Substitutions in an antibody Fv against a Uup domain protein

The target is an ABC transporter Uup C-terminal domain-containing protein from Chloroflexota.

Target sequence: MKRRTRPDPEPPVPEPLPDLPSNPAERAQAYQQTVLQYEALDQQIDALLQSSGGRTEDLSDEAFVRYRELADLRDLTYNRMKALERGLFDEV

Starting Fv, numbered sequentially along each chain: VH: EVQLVESGGGLVQPGGSLRLSCAASGFTFTGFYIHWVRQAPGKGLEWVASIYTLVNVKYYADSVKGRFTISADTSKNTAYLQMNSLRAEDTAVYYCARGGTDDDGRLLAYWGQGTLVTVSS VL: DIQMTQSPSSLSASVGDRVTITCRASQSIRSVLAWYQQKPGKAPKLLIYSASTLESGVPSRFSGSRSGTDFTLTISSLQPEDFATYYCQQYYSSPTLTFGQGTKVEIK

Co-folded model of the target and the binder:
Amino acid sequence: MKRRTRPDPEPPVPEPLPDLPSNPAERAQAYQQTVLQYEALDQQIDALLQSSGGRTEDLSDEAFVRYRELADLRDLTYNRMKALERGLFDEV
Amino acid sequence: EVQLVESGGGLVQPGGSLRLSCAASGFTFTGFYIHWVRQAPGKGLEWVASIYTLVNVKYYADSVKGRFTISADTSKNTAYLQMNSLRAEDTAVYYCARGGTDDDGRLLAYWGQGTLVTVSS
Amino acid sequence: DIQMTQSPSSLSASVGDRVTITCRASQSIRSVLAWYQQKPGKAPKLLIYSASTLESGVPSRFSGSRSGTDFTLTISSLQPEDFATYYCQQYYSSPTLTFGQGTKVEIK
């Protein structure tokens, strides 16, 4: 049963990312920056998994904690990337 | 060699503000966690705040949330701790610290010398 | 939050003694625990990480072990330079870093 509303223990909550820029040029620049950040996190996750044979269950305790952290950061960055992308194309 | 040098400590009245700096050398700042850890006189170590410089994500201890702000300027290889609404219990030596090799930014392998902050009414 | 309970708070020992310091986590942290040494007026120094791995340059008389949520730092033969305060630190709930209260080791 995976009925739990949050994990046990509770992870630290990062500070929310900055509000989206309203200026279209600034928003486009923020989008490009966020894409690069997402790709950097994804590359770090891939490198971590390669060092353990490509499987998360084969990670050492320390590597598992690092993986969990990087995955959470990637998810935050992905959500920001999609929000910036929508802002760029939602208005005609 | 990796070096961290704190500055900006001093005497301040309760309710006041101070900004601490942590100047780093010997490594590329981006992609590391930078941590602030404090130690009240005669007391143990207490984690204060962290920043992951790759994505500028920040974390704070409950005791300082809303009052302290961590930041980093990667072009200056420097991290900062802005401390507002200071209280007597914030009196401590403040250390900045960094992890070891590329894959363990959660260990505190490198420490600065510390800077003393005294909050006295 | 994960609590780290360290014991004893202080101890006195003679040069050559075997010294044992313990640290207990309030919940599982796997092996994601570090030990630090701090001498008066100095910043802490990393001794051991991953519960049992010695940091480079640390003398082999230092060792660490884990049994469940109980962690032990052992100094097999205490030397005069080992007079210091020792801290455990969890980094399982990264980046939240929680330290034990410290153990002051005094030379008898």

Nothing here is measured: structures and binding effects are all computational predictions.

Step 1. Heavy L54K, light S31L and light S93F replace residues that respectively contact target L41, hydrogen-bond to D61 and graze R68. The set is predicted to be very harmful. No reliable pose emerges; losing a nonpolar contact and a bonding hydroxyl may both contribute.

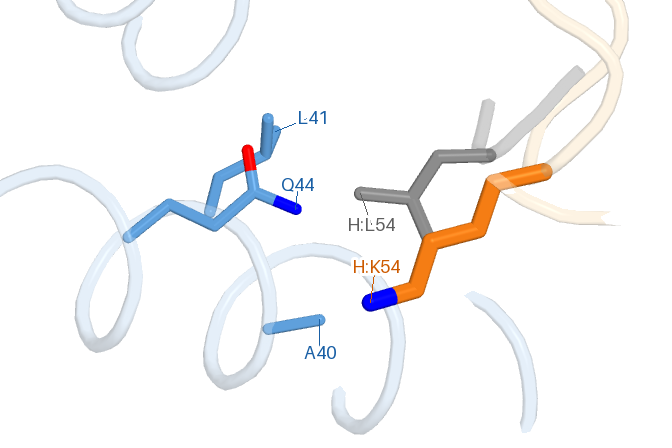
Heavy L54K overlaid on the earlier pose, with the old side chain gray, the new one orange and target A40, L41 and Q44 blue. These views use one predicted model apiece and draw its polar contacts as dashes; the text follows the consensus of the predictions, so the two can differ.

Step 2. Heavy Y52W enlarges a ring resting on target L73, and light S94P replaces a serine skimming V65 and E69. Together they are predicted to be harmful. Tryptophan adds target L41, R66 and L70, and proline meets V65 and E69, but light S31 loses its side-chain bond to D61. The bulk may disturb other contacts.

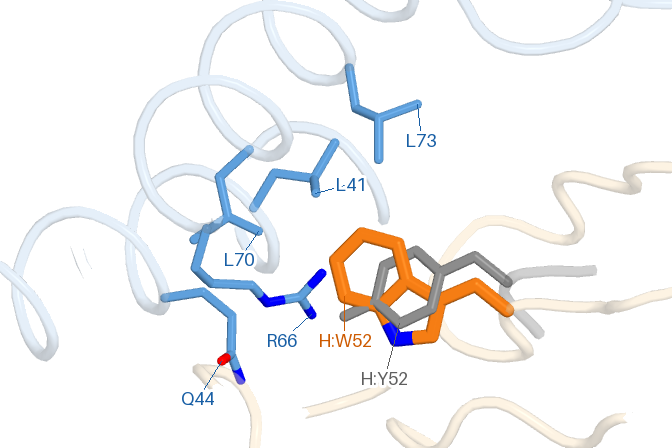
Heavy Y52W with target L41, Q44, R66, L70 and L73.

Step 3. Heavy Y52F and light S94T revisit those positions, beside target L73 and V65/E69. This pair is predicted to be harmless, without gain, and is not kept. Phenylalanine retains L73 and threonine meets E69, suggesting the tyrosine hydroxyl is dispensable here.

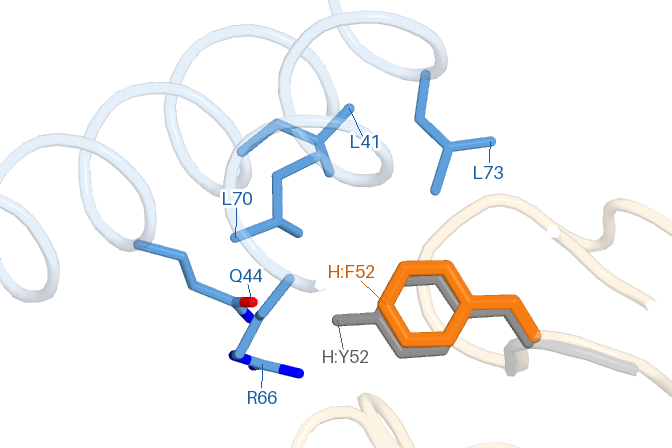
Heavy Y52F with target L41, Q44, R66, L70 and L73.

Step 4. Heavy F32Y changes a residue without stable target contact, and heavy L107Q one that grazes target E62. Predicted to be very helpful, the pair becomes the current lead. Neither new residue holds the target, though heavy Y60 gains contact with E15 and light S31 with D61, while heavy Y33 loses its bond to E69. These shifts do not explain so large a gain.

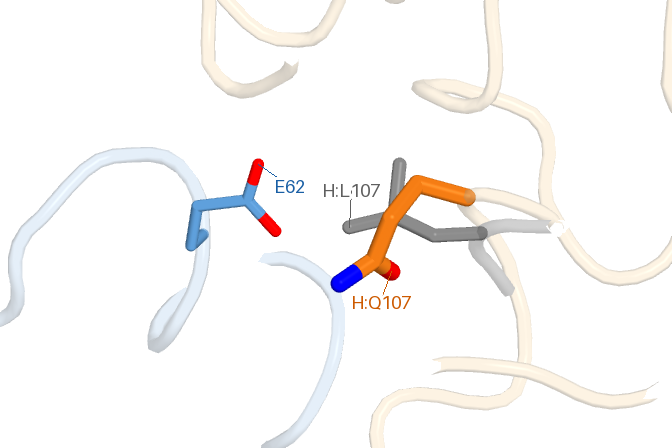
Heavy L107Q with target E62.

Step 5. Heavy Y59E removes a ring lying along target P12, V13 and P14; light S31A and Y91R replace hydrogen-bond partners of D61 and E62. The predicted effect is very harmful, with no dependable pose. Glutamate probably suits that nonpolar loop poorly, but any of the three could contribute.

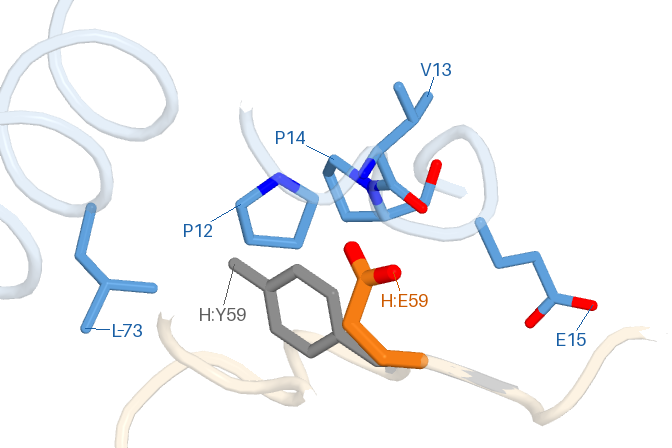
Heavy Y59E overlaid on the earlier pose, with target P12, V13, P14, E15 and L73.

Step 6. Heavy V57I enlarges a contact with target P14, L73 and L76, and light P95F one with P12. The pair is predicted to be harmful. Isoleucine trades L76 for L17, and phenylalanine covers P12 and P14. Heavy Y59 loses P12 and V13, possibly through crowding.

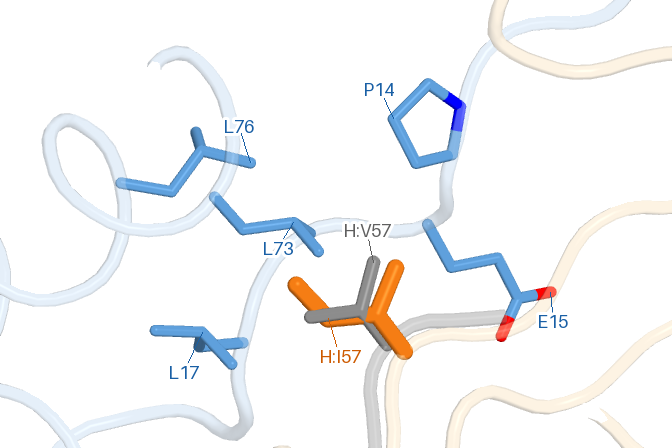
Heavy V57I with target P14, E15, L17, L73 and L76.

Step 7. Light S50G and S94N replace serines hydrogen-bonded to target E62 and E69. They are predicted to be harmful together. Glycine bonds to E62 through its backbone, while asparagine touches E69 but bonds to D72. These bonds may be poor replacements for the hydroxyls' own.

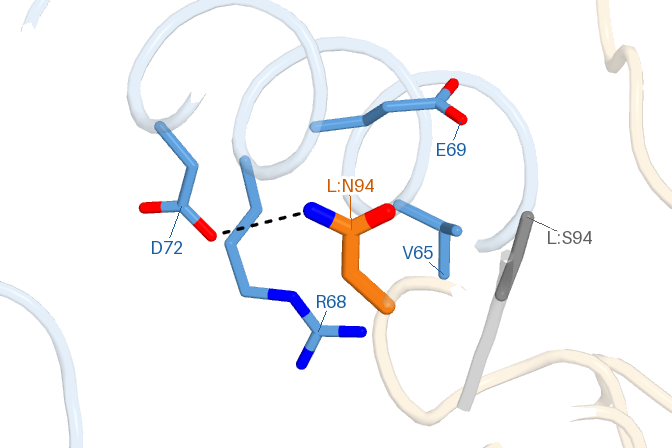
Light S94N with target V65, R68, E69 and D72.

Step 8. Heavy G99I and T101Y alter residues with no lasting target contact, while light S93T alters one skimming target P12 and R68. The trio is predicted to be helpful and joins the current lead. Tyrosine lies against target E62, A63 and R66, threonine reaches P9, and isoleucine makes no stable contact. The added surface plausibly helps, though no substitution is isolated.

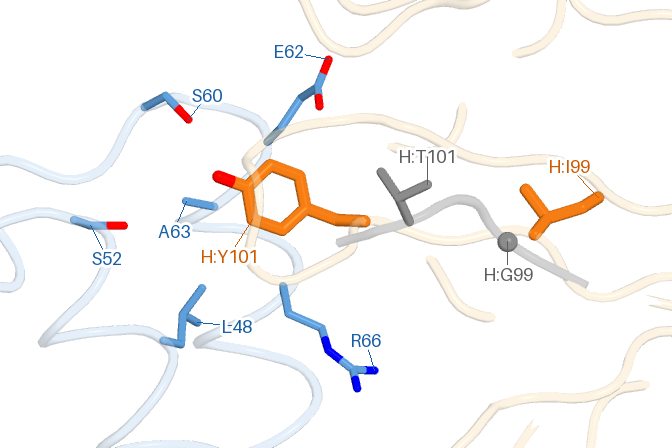
Heavy T101Y and G99I, the old binder overlaid on the new pose, with target L48, S52, S60, E62, A63 and R66.

Step 9. Heavy Y101V shrinks that new ring, and light Y92V replaces one touching target P9 and V65, with a backbone bond to R68. The prediction is harmless, leaving the current lead unchanged. Heavy V101 still meets E62 and R66, and light V92 keeps P9 and the R68 bond. New bonds to R66, including a salt bridge from heavy D103, may offset the lost bulk.

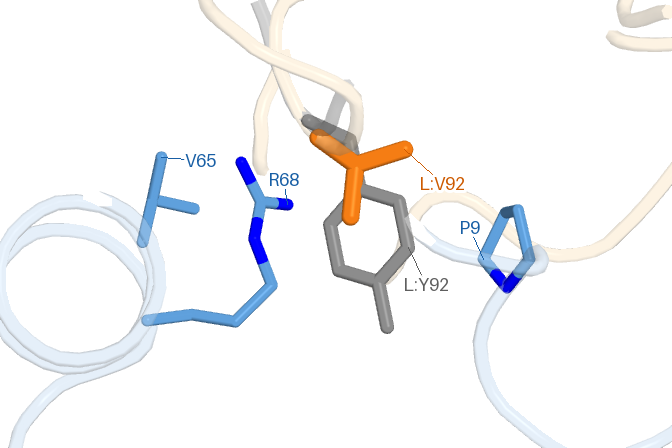
Light Y92V with target P9, V65 and R68.

Step 10. Light R30Y replaces an arginine that pairs with target D8 and touches D61; light S31V replaces a serine backbone-bonded to D61. The change is predicted to be very harmful. Both new residues merely rest against D61, and several light residues release target P9. Uncharged bulk seems a poor exchange for polar bonds to these acids.

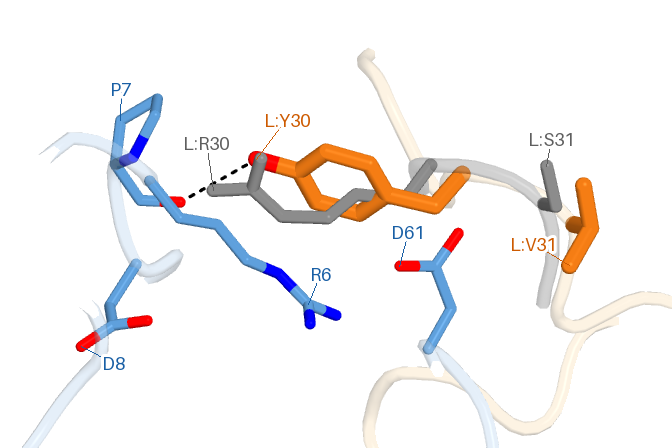
Light R30Y and S31V with target R6, P7, D8 and D61.

Step 11. Heavy Y33S removes a ring on target E69 and L73, heavy G105V adds bulk near E62, and light Y92P replaces the partner of P9, V65 and R68. This combination is predicted to be very harmful. The pose becomes uncertain, perhaps because the heavy ring is missed or because valine and proline distort their loops.

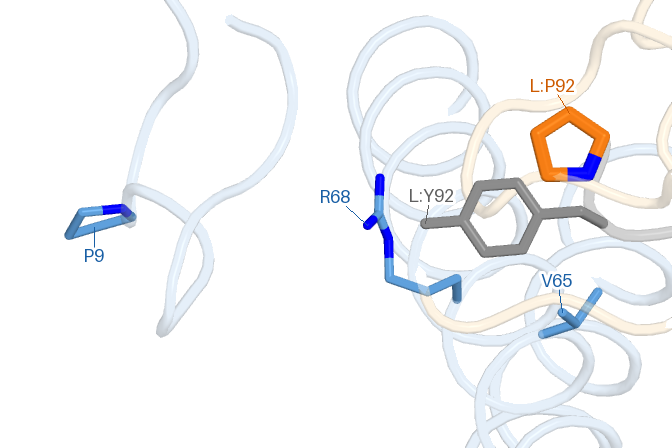
Light Y92P with target P9, V65 and R68.

Step 12. Heavy K58N changes a residue that touches target E15 and pairs with its backbone; light S50A removes a hydroxyl bonded to E62. The predicted result is harmful. Asparagine keeps only the backbone pairing, and alanine touches E62 without bonding. As in step 7, the missing hydroxyl may matter.

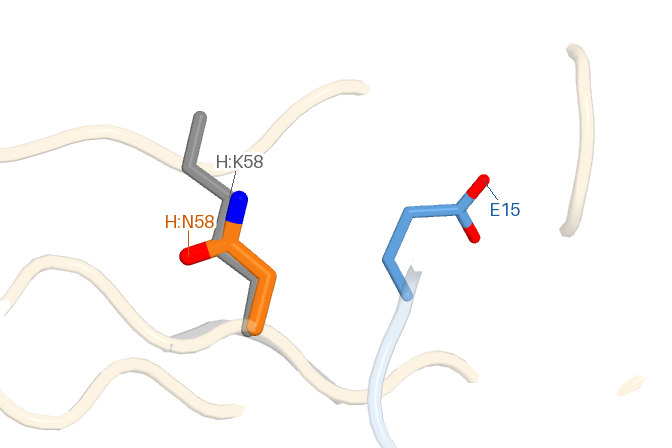
Heavy K58N with target E15.

Step 13. Heavy Y52H, L54R and Y101G alter contacts with target L41/Q44/L73, Q37/L41 and E62/A63/R66, respectively. Together they are predicted to be harmful. Histidine keeps only L73, arginine only Q37, and glycine nothing stable. Reduced coverage of the helices, including nonpolar L41, is a likely cause.

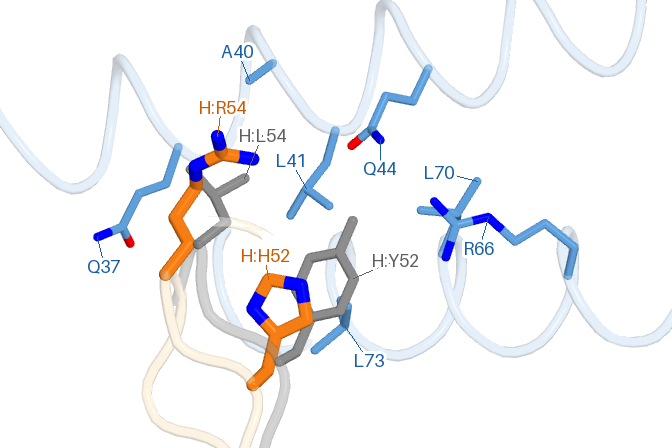
Heavy L54R and Y52H with target Q37, A40, L41, Q44, R66, L70 and L73.

Step 14. Light Q27W replaces a residue on target P9, and light S94L one hydrogen-bonded to E69. The pair is predicted to be harmful. Tryptophan stays on P9, leucine leaves E69 for V65, and heavy Y33 loses L73. Giving up the E69 contact may contribute.

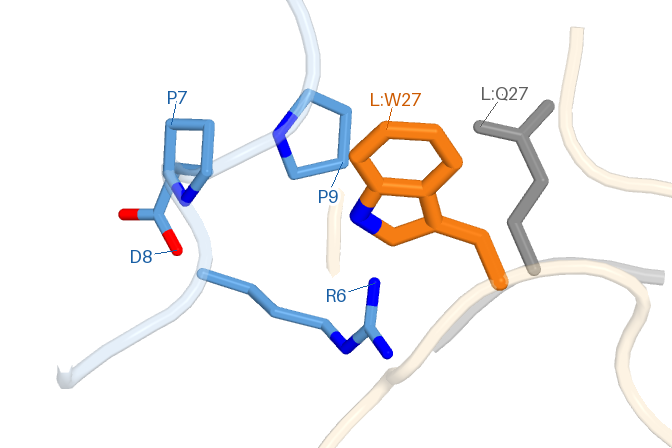
Light Q27W with target R6, P7, D8 and P9.

Step 15. Light Y91R and S94P replace hydrogen-bond partners of target E62 and E69. They are predicted to be harmless, with no advantage over the current lead. Arginine forms a salt bridge with E62 and proline sits against V65 and E69. Their tolerance here points toward the accompanying substitutions in steps 2 and 5, though the backgrounds differ.

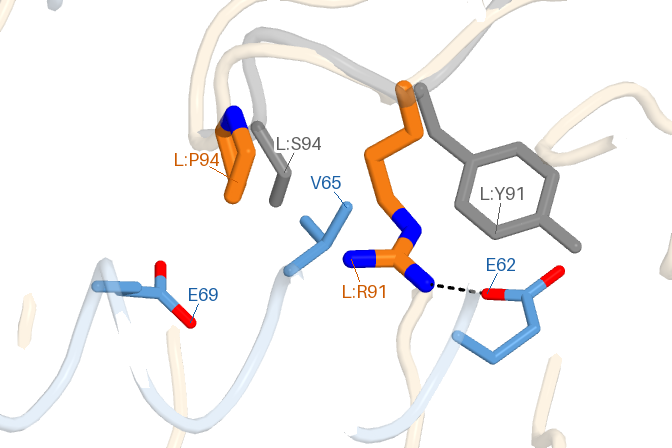
Light S94P and Y91R with target E62, V65 and E69.

Step 16. Heavy Y59K replaces the ring on target P12, V13 and P14, and light Y92L the residue contacting P9, V65 and R68. The prediction is very harmful. Lysine lets go of the loop, and leucine keeps only the backbone bond to R68. Since valine is tolerated at light 92, the heavy substitution is the likelier cause.

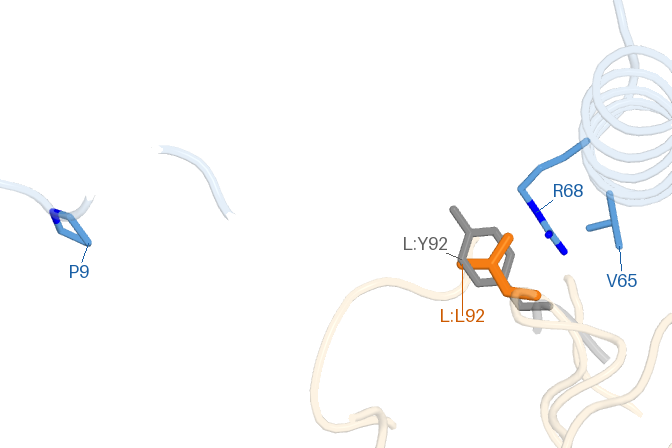
Light Y92L with target P9, V65 and R68.

Step 17. Heavy Y59F and light Y92W vary the same two contacts, while light Y91Q replaces a partner of target E62. The set is predicted to be harmless but no better, so the current lead stays. Phenylalanine preserves the loop contacts, tryptophan adds target F64, and glutamine only grazes V65. At heavy 59, the ring appears to matter more than its hydroxyl.

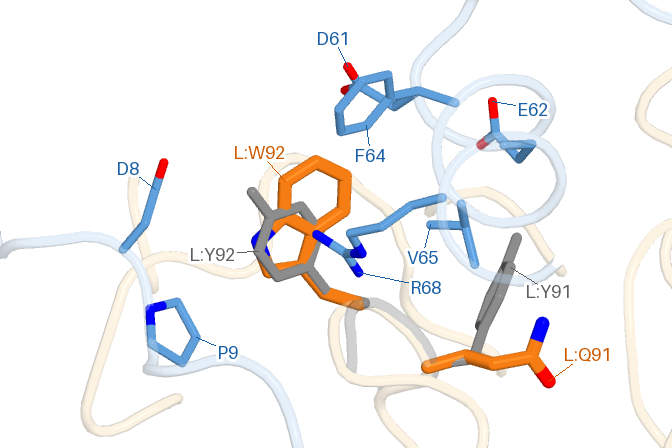
Light Y92W and Y91Q with target D8, P9, D61, E62, F64, V65 and R68.

Step 18. Heavy G31N changes a glycine skimming target Q44 and R66, and light S28V a serine skimming R6 and P9. The pair is predicted to be helpful and is kept. Heavy N31 makes a backbone hydrogen bond with R66, while valine has no stable target contact. That bond may explain the gain, though neither substitution is tested alone.

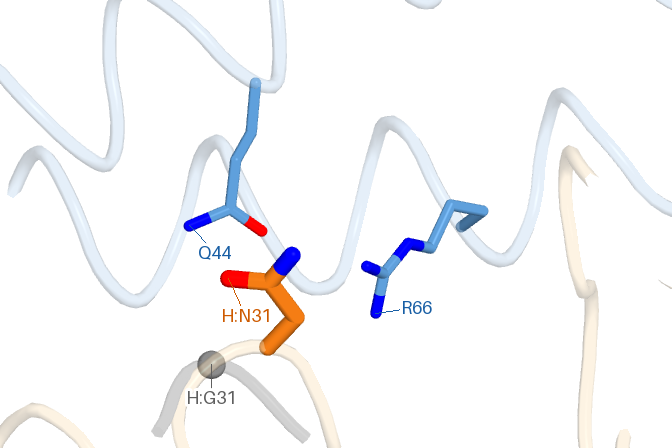
Heavy G31N with target Q44 and R66.

The best design is the lead from step 18, carrying heavy G31N, F32Y, G99I, T101Y and L107Q with light S28V and S93T. Its interface is confidently modelled, and it is predicted to be far better than the start.

Final sequence: VH: EVQLVESGGGLVQPGGSLRLSCAASGFTFTNYYIHWVRQAPGKGLEWVASIYTLVNVKYYADSVKGRFTISADTSKNTAYLQMNSLRAEDTAVYYCARIGYDDDGRQLAYWGQGTLVTVSS VL: DIQMTQSPSSLSASVGDRVTITCRASQVIRSVLAWYQQKPGKAPKLLIYSASTLESGVPSRFSGSRSGTDFTLTISSLQPEDFATYYCQQYYTSPTLTFGQGTKVEIK

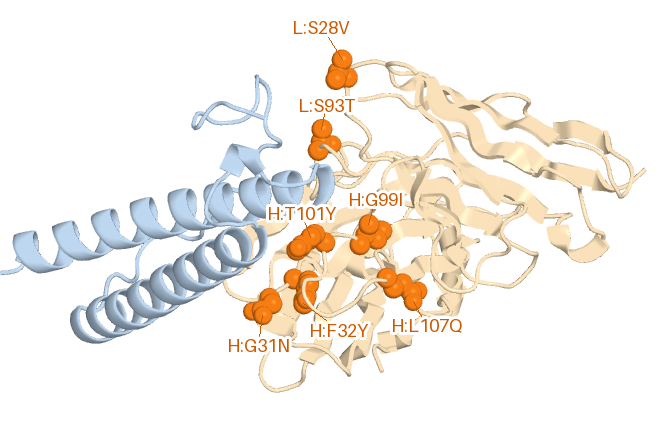
The final complex, with the target pale blue, the binder pale orange and side chains that differ from the start as orange spheres.

Since every step combines substitutions, preferences at single positions are inferences. The predictions favor an aromatic ring at heavy 59 along target P12 to P14, with compact heavy V57 beside it and heavy K58 on E15. Around target L41 and L73, they favor tyrosine or phenylalanine at heavy 52, leucine at heavy 54 and the ring of heavy Y33. Target R66 is well served by tyrosine or valine at heavy 101 and a backbone bond with heavy N31. Heavy Y32 and Q107 are favored together, for unclear reasons.

At target D61 and E62, the predictions favor polar partners: light R30, S31 and S50. Light 91, 92 and 94 accept some variety. Changes to avoid, each seen only in combinations predicted to be harmful, include charge at heavy 54 or 59, nonpolar replacements at light 31, loss of the light 50 hydroxyl, proline at light 92 and extra bulk at heavy 52 or 57.